Interviewer: How does an antibody hold a site where greasy helical side chains lie among glutamines and charged residues, flanked by loops at both ends of the chain? That is the problem posed by prefoldin subunit beta from Methanoculleus marisnigri.

The target sequence is: MENIPPKVQNQLAMLQQMQQQLQTVVSQKGQYELTIREARRAVEDLADVPEDAAVFMNVGSVMMQKSKEQVLASLNERIETLELRVKSLEKQEKALQGRFEQLSSQIRGALEGKQQPPGPA

The starting antibody Fv is: VH: QVQLVQSGAEVKKPGASVKVSCKASGYTFTLPFTHWVRQAPGQGLEWVGWILPIIDAIFYAQKFRGRVTMTRDTSISTAYMELSRLRSDDTAVYYCARSSARTDTYYLDYWGRGTLVTVSS VL: QAVLTQPPSVSGAPGQRVTISCTGSSSNIGAGNKFHWYQQLPGTAPKLLIYGNNKRPSGVPDRFSGSKSGTSASLAITGLQAEDEADYYCQSLDSSGNAVVFGGGTQLTVL

In silico complex, binder last:
Amino acid sequence: MENIPPKVQNQLAMLQQMQQQLQTVVSQKGQYELTIREARRAVEDLADVPEDAAVFMNVGSVMMQKSKEQVLASLNERIETLELRVKSLEKQEKALQGRFEQLSSQIRGALEGKQQPPGPA
Amino acid sequence: QVQLVQSGAEVKKPGASVKVSCKASGYTFTLPFTHWVRQAPGQGLEWVGWILPIIDAIFYAQKFRGRVTMTRDTSISTAYMELSRLRSDDTAVYYCARSSARTDTYYLDYWGRGTLVTVSS
Amino acid sequence: QAVLTQPPSVSGAPGQRVTISCTGSSSNIGAGNKFHWYQQLPGTAPKLLIYGNNKRPSGVPDRFSGSKSGTSASLAITGLQAEDEADYYCQSLDSSGNAVVFGGGTQLTVL
């Protein structure tokens, strides 16, 4: 009677949910990647600053003087932390893509049935 | 709200191919089915097939198998129908239309305005 | 030969009731398959009029009604108005449940 069985309707809802999760993961990764690029640019720009120069850095709502060495250490630590988070998000992205493809194959089999393949164009 | 905007009229010679586009807006393009329906001048409606964009699942009417190819580009919310080895009796207005994946049957709740394809020697 | 047979034309005077039949067979239309109806005004795309045998989408007046009997369906229009002059198509699924099937269409003339 039904050409879209309730099981398939539920599976499609799961795919929509996975697609939304994937968009969230990609967006979070993109935000971290932007922050990494900004921090790396700051490290690069600091290369030309003398070792004894005053460098100022925002710590919350306070601008504080720090040595070049202290600012570089802080930036490099932040870069390392964010790179680990990006790697974690890439792993989540791959896992979601794999599950999506697996479920898609099941749904396609159910909806397409034993339809003959299209011939050559 | 919901809109299906189709590409412009085409004039083709017998033996050629035509590719018609259908850009969706106002809804999540990937989950509902996109159908293609044609109407020859002075004639009734004839179903060509459907595509389910989220998984690229496809079902062609038997009459068109081997000559029709349905595709989509989810990044621009666009479905395509290509008909090859055109004959004069392929002259028709080609509509795209959508049906919900949340129902147990196919009914076409929103339609494009149609694309006239004329095949003449 | 169309899988769903509709009369080629029907007519009625303003204010009258008309019906449009949509006849299928058990060999071509799956038992329990639902019927849907579309209105096509001259020069325009079809518009959904009735779905699920007897349900009206928002904006369709209650003078349009649908019914199903076995593998056949009927559209009724009461209080006929000049703007109802259009082509009407029924639609269901074939016996496999996989393919969309349209009736041949009915031209309604308001006298």

Designer: Every structure and effect here is computed, so a prediction settles each outcome, not an experiment. Numbering is sequential along each chain. I call antibody residues heavy-chain or light-chain, and all others are the target's.

Interviewer: What does heavy-chain S100I do?

Designer: This CDR-H3 serine only grazes target Ile4. The mutant is predicted to bind worse, so the starting design remains the parent. No reliable pose emerges, but a branched side chain may crowd the loop.

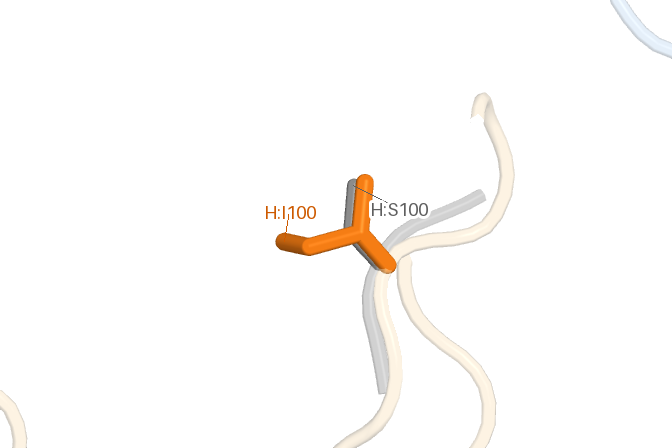
Heavy-chain S100I, with the old side chain gray and the new orange; target residues, blue in close-ups, are too distant to appear. In every panel, a dashed line is a polar contact in that particular model; the text counts only contacts that most of the models share.

Interviewer: And light-chain G30R with N98R?

Designer: Neither the CDR-L1 glycine nor the CDR-L3 asparagine touches the target steadily. The calculation favors this mutant, which becomes the parent. Light-chain Arg98 hydrogen-bonds to the backbone of target Ala110 and Leu111 and rests against Glu112, while light-chain Arg30 just brushes Met1. Arginine plausibly suits the exposed carbonyls at a helix end, though neither substitution is tested alone.

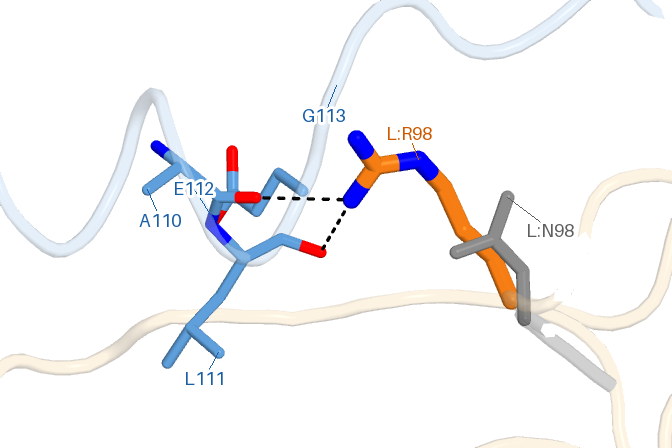
Light-chain N98R with target Ala110, Leu111, Glu112 and Gly113.

Interviewer: What about heavy-chain L31F?

Designer: The CDR-H1 leucine lies against target Gln16. Phenylalanine is predicted to be tolerated, without benefit, and is not kept. It also reaches Leu12, but heavy-chain Leu52 loses that contact, so the changes may cancel.

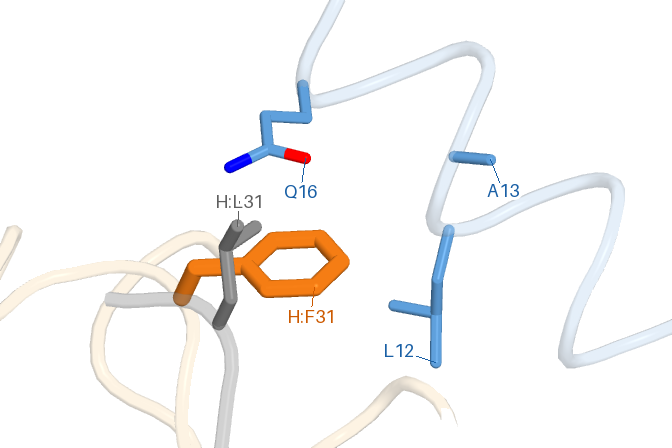
Heavy-chain L31F with target Leu12, Ala13 and Gln16.

Interviewer: Suppose heavy-chain R102A comes with light-chain R30G and R98Y?

Designer: Heavy-chain Arg102, in CDR-H3, skims Gln9 and Ala13; the light-chain arginines meet Met1 and the helix end around Leu111. Predicted binding is weaker, with no dependable pose, so all three stay. Tyrosine probably cannot reproduce arginine's bonds to the backbone, but the other substitutions may contribute.

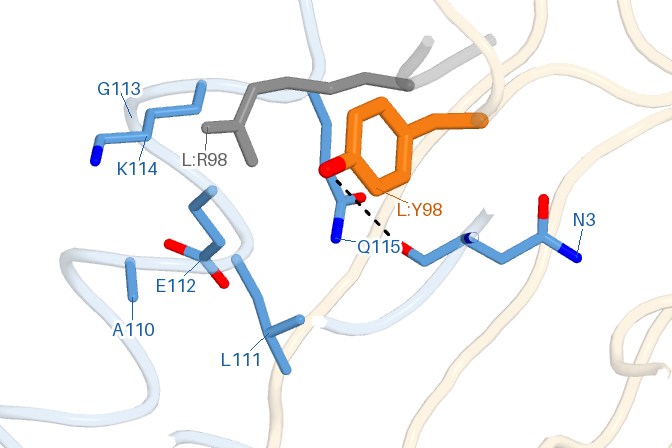
Light-chain R98Y with target Asn3 and Ala110 through Gln115.

Interviewer: How does heavy-chain D104P fare?

Designer: This CDR-H3 aspartate sits against the like-charged target Glu2, and its backbone pairs with those of Asn3 and Ile4. Proline is disfavored by the calculation and dropped. It keeps those contacts without the repulsion, yet packing on Leu12 and Leu15 is lost elsewhere. Its rigid ring may alter how the antibody sits.

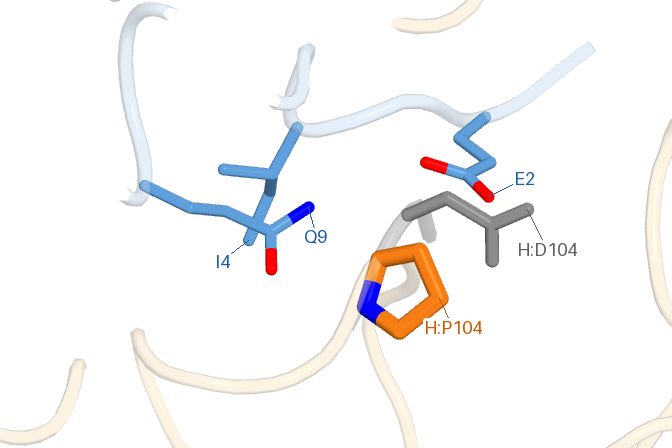
Heavy-chain D104P with target Glu2, Ile4 and Gln9.

Interviewer: And heavy-chain T105I with light-chain R30Q?

Designer: The CDR-H3 threonine lightly touches Asn3 and Ile4, as the arginine does Met1. In the prediction this mutant probably binds worse, so the parent stands. Both new side chains make only glancing contact, while heavy-chain Phe33 loses target Leu111 and heavy-chain Ile54 loses Leu15, which may be the cost.

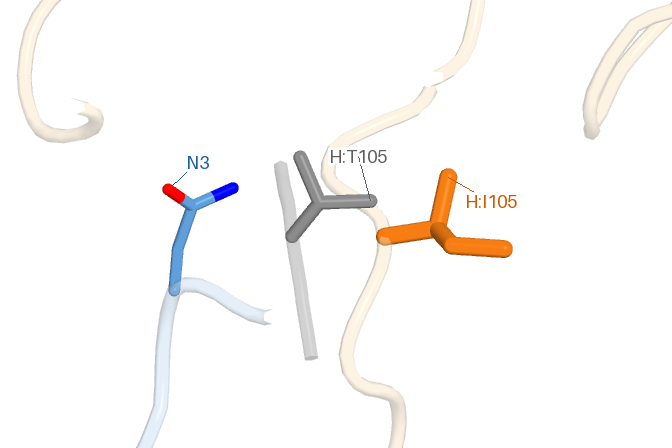
Heavy-chain T105I with target Asn3.

Interviewer: What happens with heavy-chain I55Y and T103L?

Designer: The CDR-H2 isoleucine nestles against Ser104, Ile107 and Arg108; the CDR-H3 threonine grazes Ile4 and Gln9. The pair is predicted to be severely damaging and is discarded. There is no trustworthy pose. Tyrosine may be too large for that spot on the helix, though the leucine could share the blame.

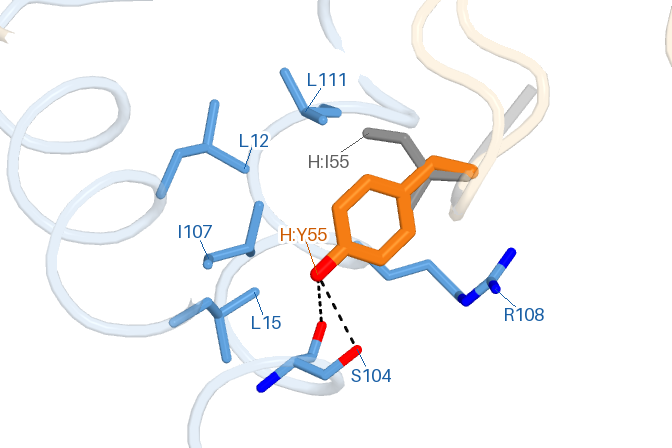
Heavy-chain I55Y, with the old binder laid onto the new pose, near target Ser104, Ile107, Arg108 and Leu111.

Interviewer: What of heavy-chain I54N, F59Q and A101M together?

Designer: In CDR-H2, the isoleucine contacts Leu15 and Phe100, and the phenylalanine Glu112 and Gln115. The CDR-H3 alanine skims Ile4, Gln9 and Leu12. This mutant is predicted to bind far more weakly and is set aside, with no credible pose. Replacing two hydrophobic side chains with amides likely sacrifices packing, but methionine might also clash.

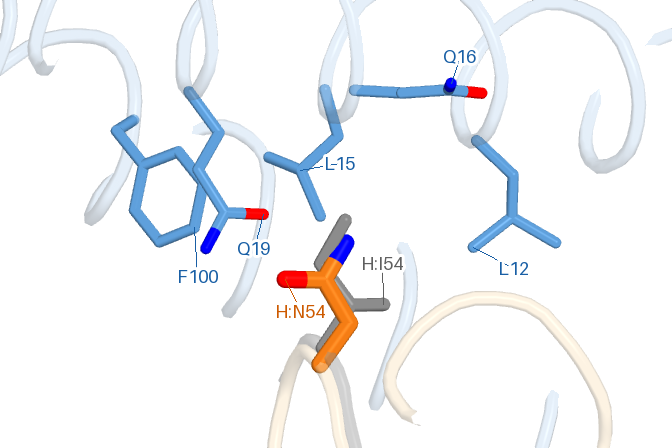
Heavy-chain I54N with target Leu12, Leu15, Gln16, Gln19 and Phe100.

Interviewer: And heavy-chain T103F with D104N?

Designer: The threonine borders Ile4 and Gln9, and the aspartate is the one beside Glu2. Predicted binding is about unchanged, so the parent stays. Phenylalanine brushes Glu2, and asparagine settles on Ile4 as heavy-chain Tyr106 loses it. Together with the proline mutant, this suggests the charge repulsion is no major handicap.

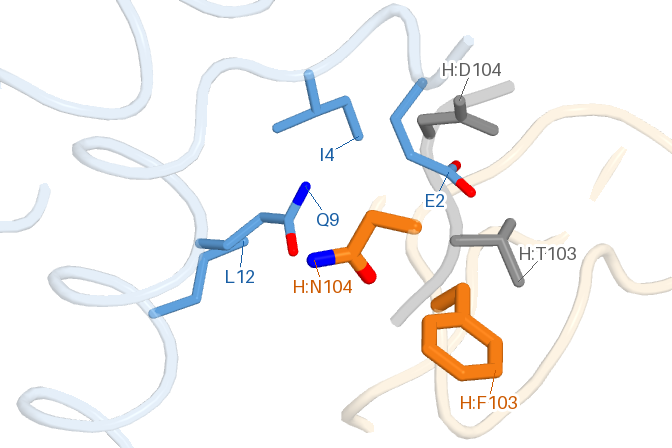
Heavy-chain D104N and T103F, with the old binder laid onto the new pose, near target Glu2, Ile4, Gln9 and Leu12.

Interviewer: What does light-chain G97H change?

Designer: This CDR-L3 glycine hydrogen-bonds through its backbone to Asn3. The calculation is indifferent to histidine, which is not adopted. It lies against Met1 and bonds to its backbone, but several heavy-chain contacts with target Gln115 disappear, perhaps offsetting that.

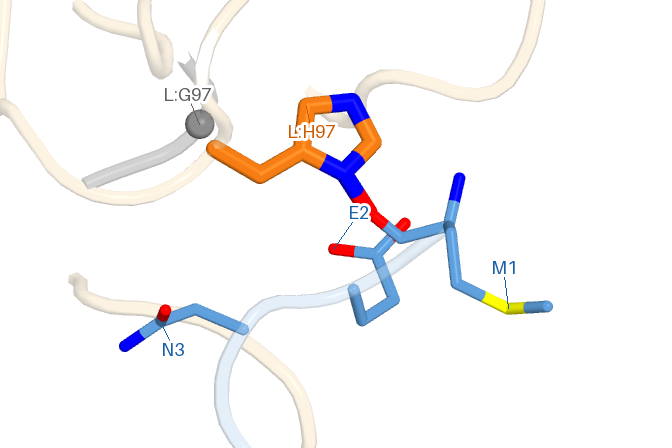
Light-chain G97H with target Met1, Glu2 and Asn3.

Interviewer: And light-chain G97V?

Designer: It replaces the same glycine, bonded to Asn3. Valine is predicted to be tolerated, no more, so glycine stays. Valine makes no lasting target contact, which suggests that bond is dispensable.

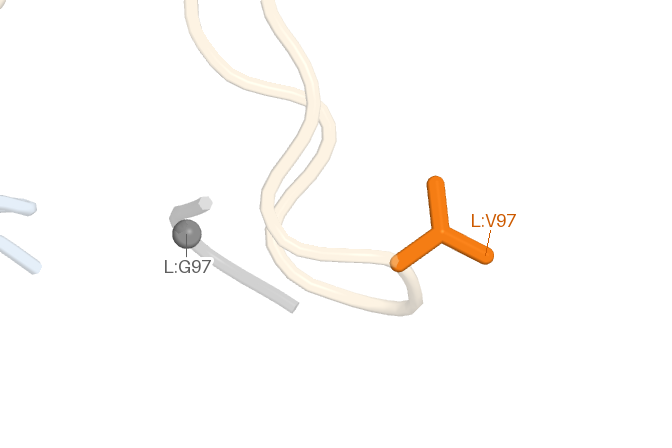
Light-chain G97V, with the old binder laid onto the new pose and no target residue near enough to draw.

Interviewer: How about heavy-chain F33L?

Designer: This CDR-H1 ring bridges Ile4 and Leu111, from opposite ends of the target chain. Leucine is predicted to bind worse and is rejected. It holds neither residue, the pose shifts, and heavy-chain Trp50 also loses Leu111. The ring's reach and flat face seem necessary for seating the antibody.

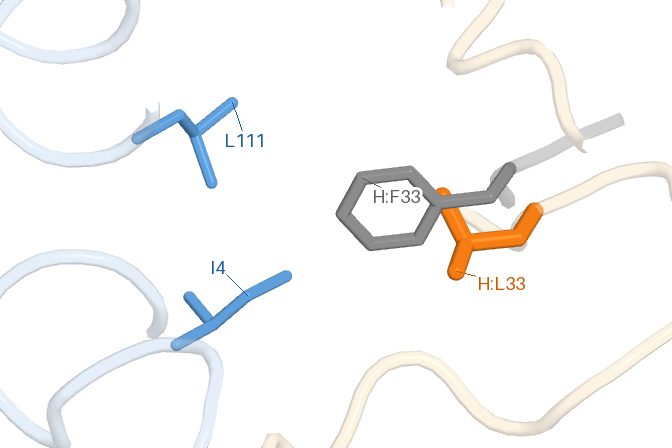
Heavy-chain F33L with target Ile4 and Leu111.

Interviewer: What about light-chain G97F?

Designer: The parent's glycine offers only its backbone bond to Asn3. Computed binding is much the same, and glycine is retained. Phenylalanine preserves the bond and covers Met1 and Glu2, so extra contact with the target's tip apparently counts for little.

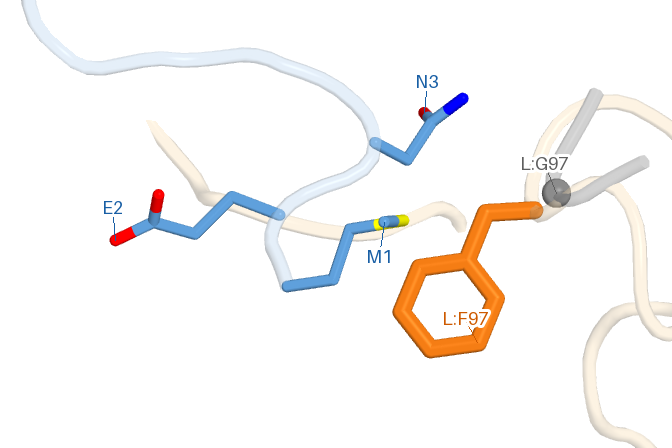
Light-chain G97F with target Met1, Glu2 and Asn3.

Interviewer: And heavy-chain D56Q?

Designer: This CDR-H2 aspartate is at the fringe of Arg108 and Glu112. The substitution is predicted to be neutral and is not carried forward. Glutamine bonds to Arg108 through its backbone, so the side chain's charge probably matters little.

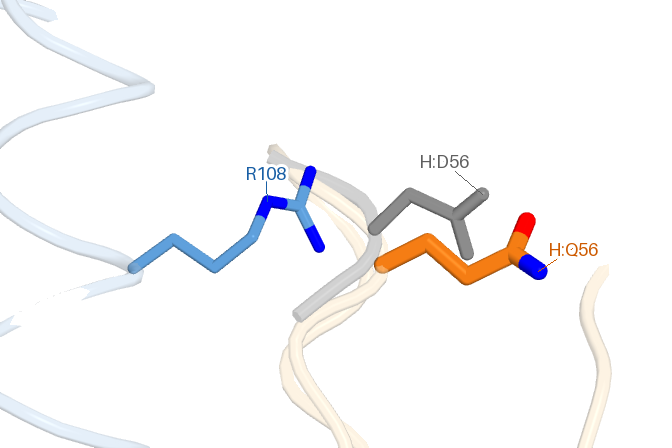
Heavy-chain D56Q with target Arg108.

Interviewer: What comes of heavy-chain I55V?

Designer: Isoleucine leans on Ser104, Ile107 and Arg108, with a backbone bond to that arginine. The mutant is predicted to bind more tightly and becomes the parent. Valine keeps all this except the packing on Arg108, while heavy-chain Ala57 and light-chain Arg98 close onto target Leu111. Shedding one carbon may let the loop sit closer, consistent with the setback in the mutant carrying tyrosine here.

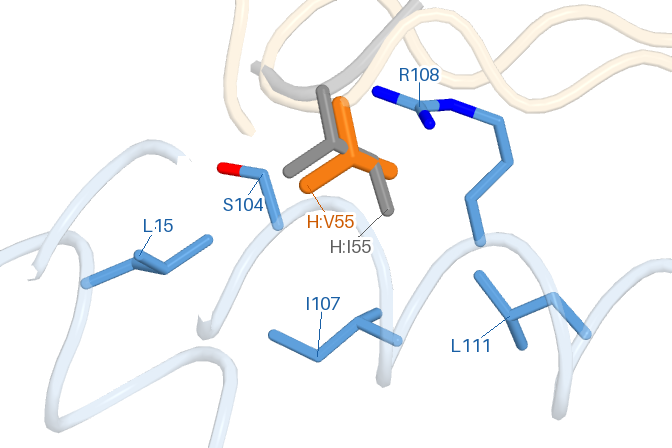
Heavy-chain I55V with target Leu15, Ser104, Ile107, Arg108 and Leu111.

Interviewer: And heavy-chain T28N and T105D with light-chain G32D?

Designer: Heavy-chain Thr28 in CDR-H1 and light-chain Gly32 in CDR-L1 have no stable contacts; heavy-chain Thr105 grazes Asn3. The trio is predicted to be slightly advantageous and gives the new parent. All three new residues merely skim the target, and heavy-chain Thr103 gains a backbone bond to Gln9. The contacts do not clearly explain the gain, and no single substitution can claim it.

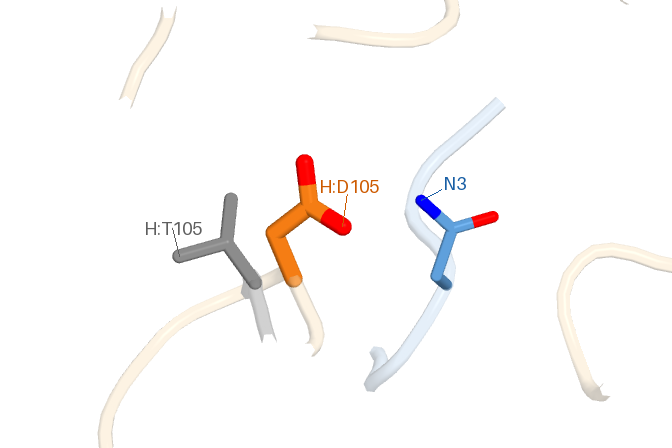
Heavy-chain T105D with target Asn3.

Interviewer: What does heavy-chain F59Y do?

Designer: The phenylalanine lies across Glu112 and Gln115. The calculation favors neither ring, so the parent stays. Tyrosine touches the same residues, and its hydroxyl seems to add nothing.

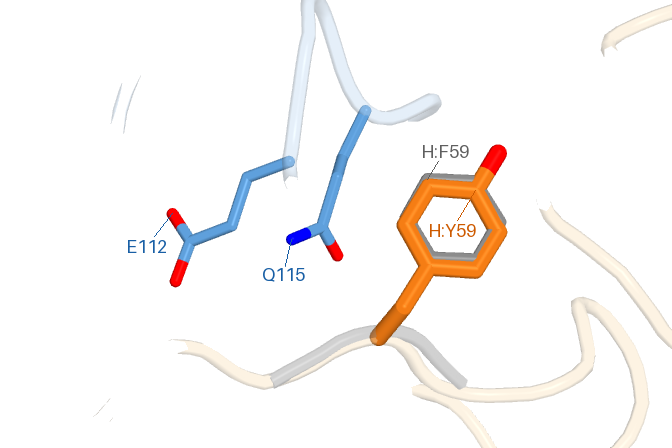
Heavy-chain F59Y with target Glu112 and Gln115.

Interviewer: And light-chain L93D?

Designer: This CDR-L3 leucine rests on Asn3. Aspartate is predicted to be damaging, so leucine remains. Aspartate adds a hydrogen bond to Asn3, but heavy-chain contacts with the target's tail rearrange. One bond may not repay the cost of stripping water from a charge.

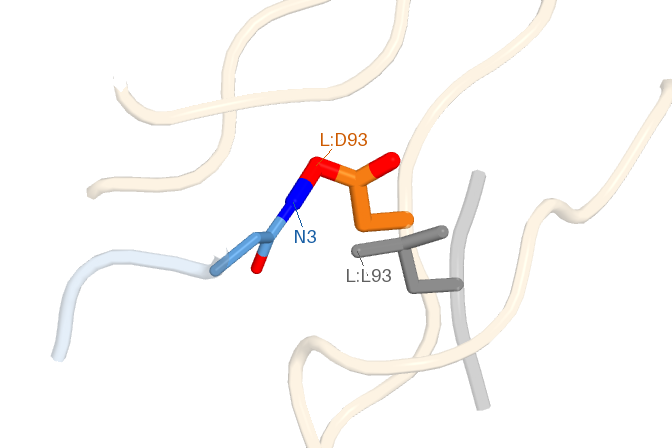
Light-chain L93D with target Asn3.

Interviewer: Which design comes out best overall?

Designer: The one carrying heavy-chain T28N, I55V and T105D with light-chain G30R, G32D and N98R. It is predicted to bind far better than the start, with moderate confidence in the modelled interface.

Its sequence is: VH: QVQLVQSGAEVKKPGASVKVSCKASGYNFTLPFTHWVRQAPGQGLEWVGWILPIVDAIFYAQKFRGRVTMTRDTSISTAYMELSRLRSDDTAVYYCARSSARTDDYYLDYWGRGTLVTVSS VL: QAVLTQPPSVSGAPGQRVTISCTGSSSNIRADNKFHWYQQLPGTAPKLLIYGNNKRPSGVPDRFSGSKSGTSASLAITGLQAEDEADYYCQSLDSSGRAVVFGGGTQLTVL

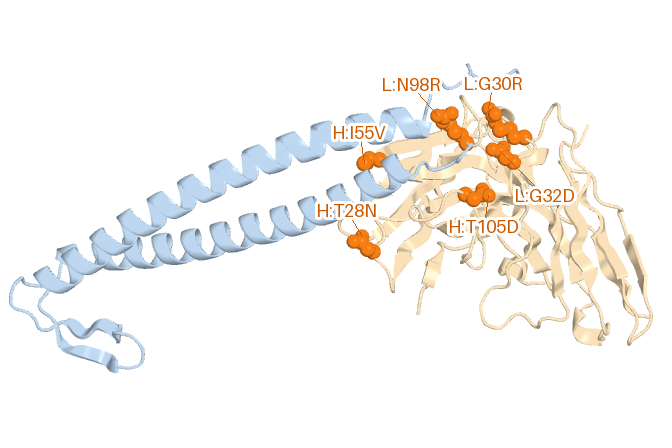
The final complex, with the target pale blue, the antibody pale orange and side chains that differ from the start as orange spheres.

Interviewer: So what does this target want from a binder?

Designer: The predictions favor a hydrophobic heavy-chain core. Aromatic heavy-chain Phe33 and Trp50 meet target Leu111, aliphatic heavy-chain Leu52 and Ile54 cover target Leu12, Leu15 and Phe100, and compact heavy-chain Val55 fits against Ser104 and Ile107. Around that core they favor either phenylalanine or tyrosine at heavy-chain 59, leucine at light-chain 93 and, probably, arginine at light-chain 98 to bond with the helix end. Light-chain 97 is permissive.

They disfavor leucine at heavy-chain 33, isoleucine at heavy-chain 100, proline at heavy-chain 104 and aspartate at light-chain 93. Less certainly, since those substitutions come in combinations, they disfavor bulk at heavy-chain 55 and amides at heavy-chain 54 and 59. Overall, they favor a close fit around target Leu111 over added contacts at the rim.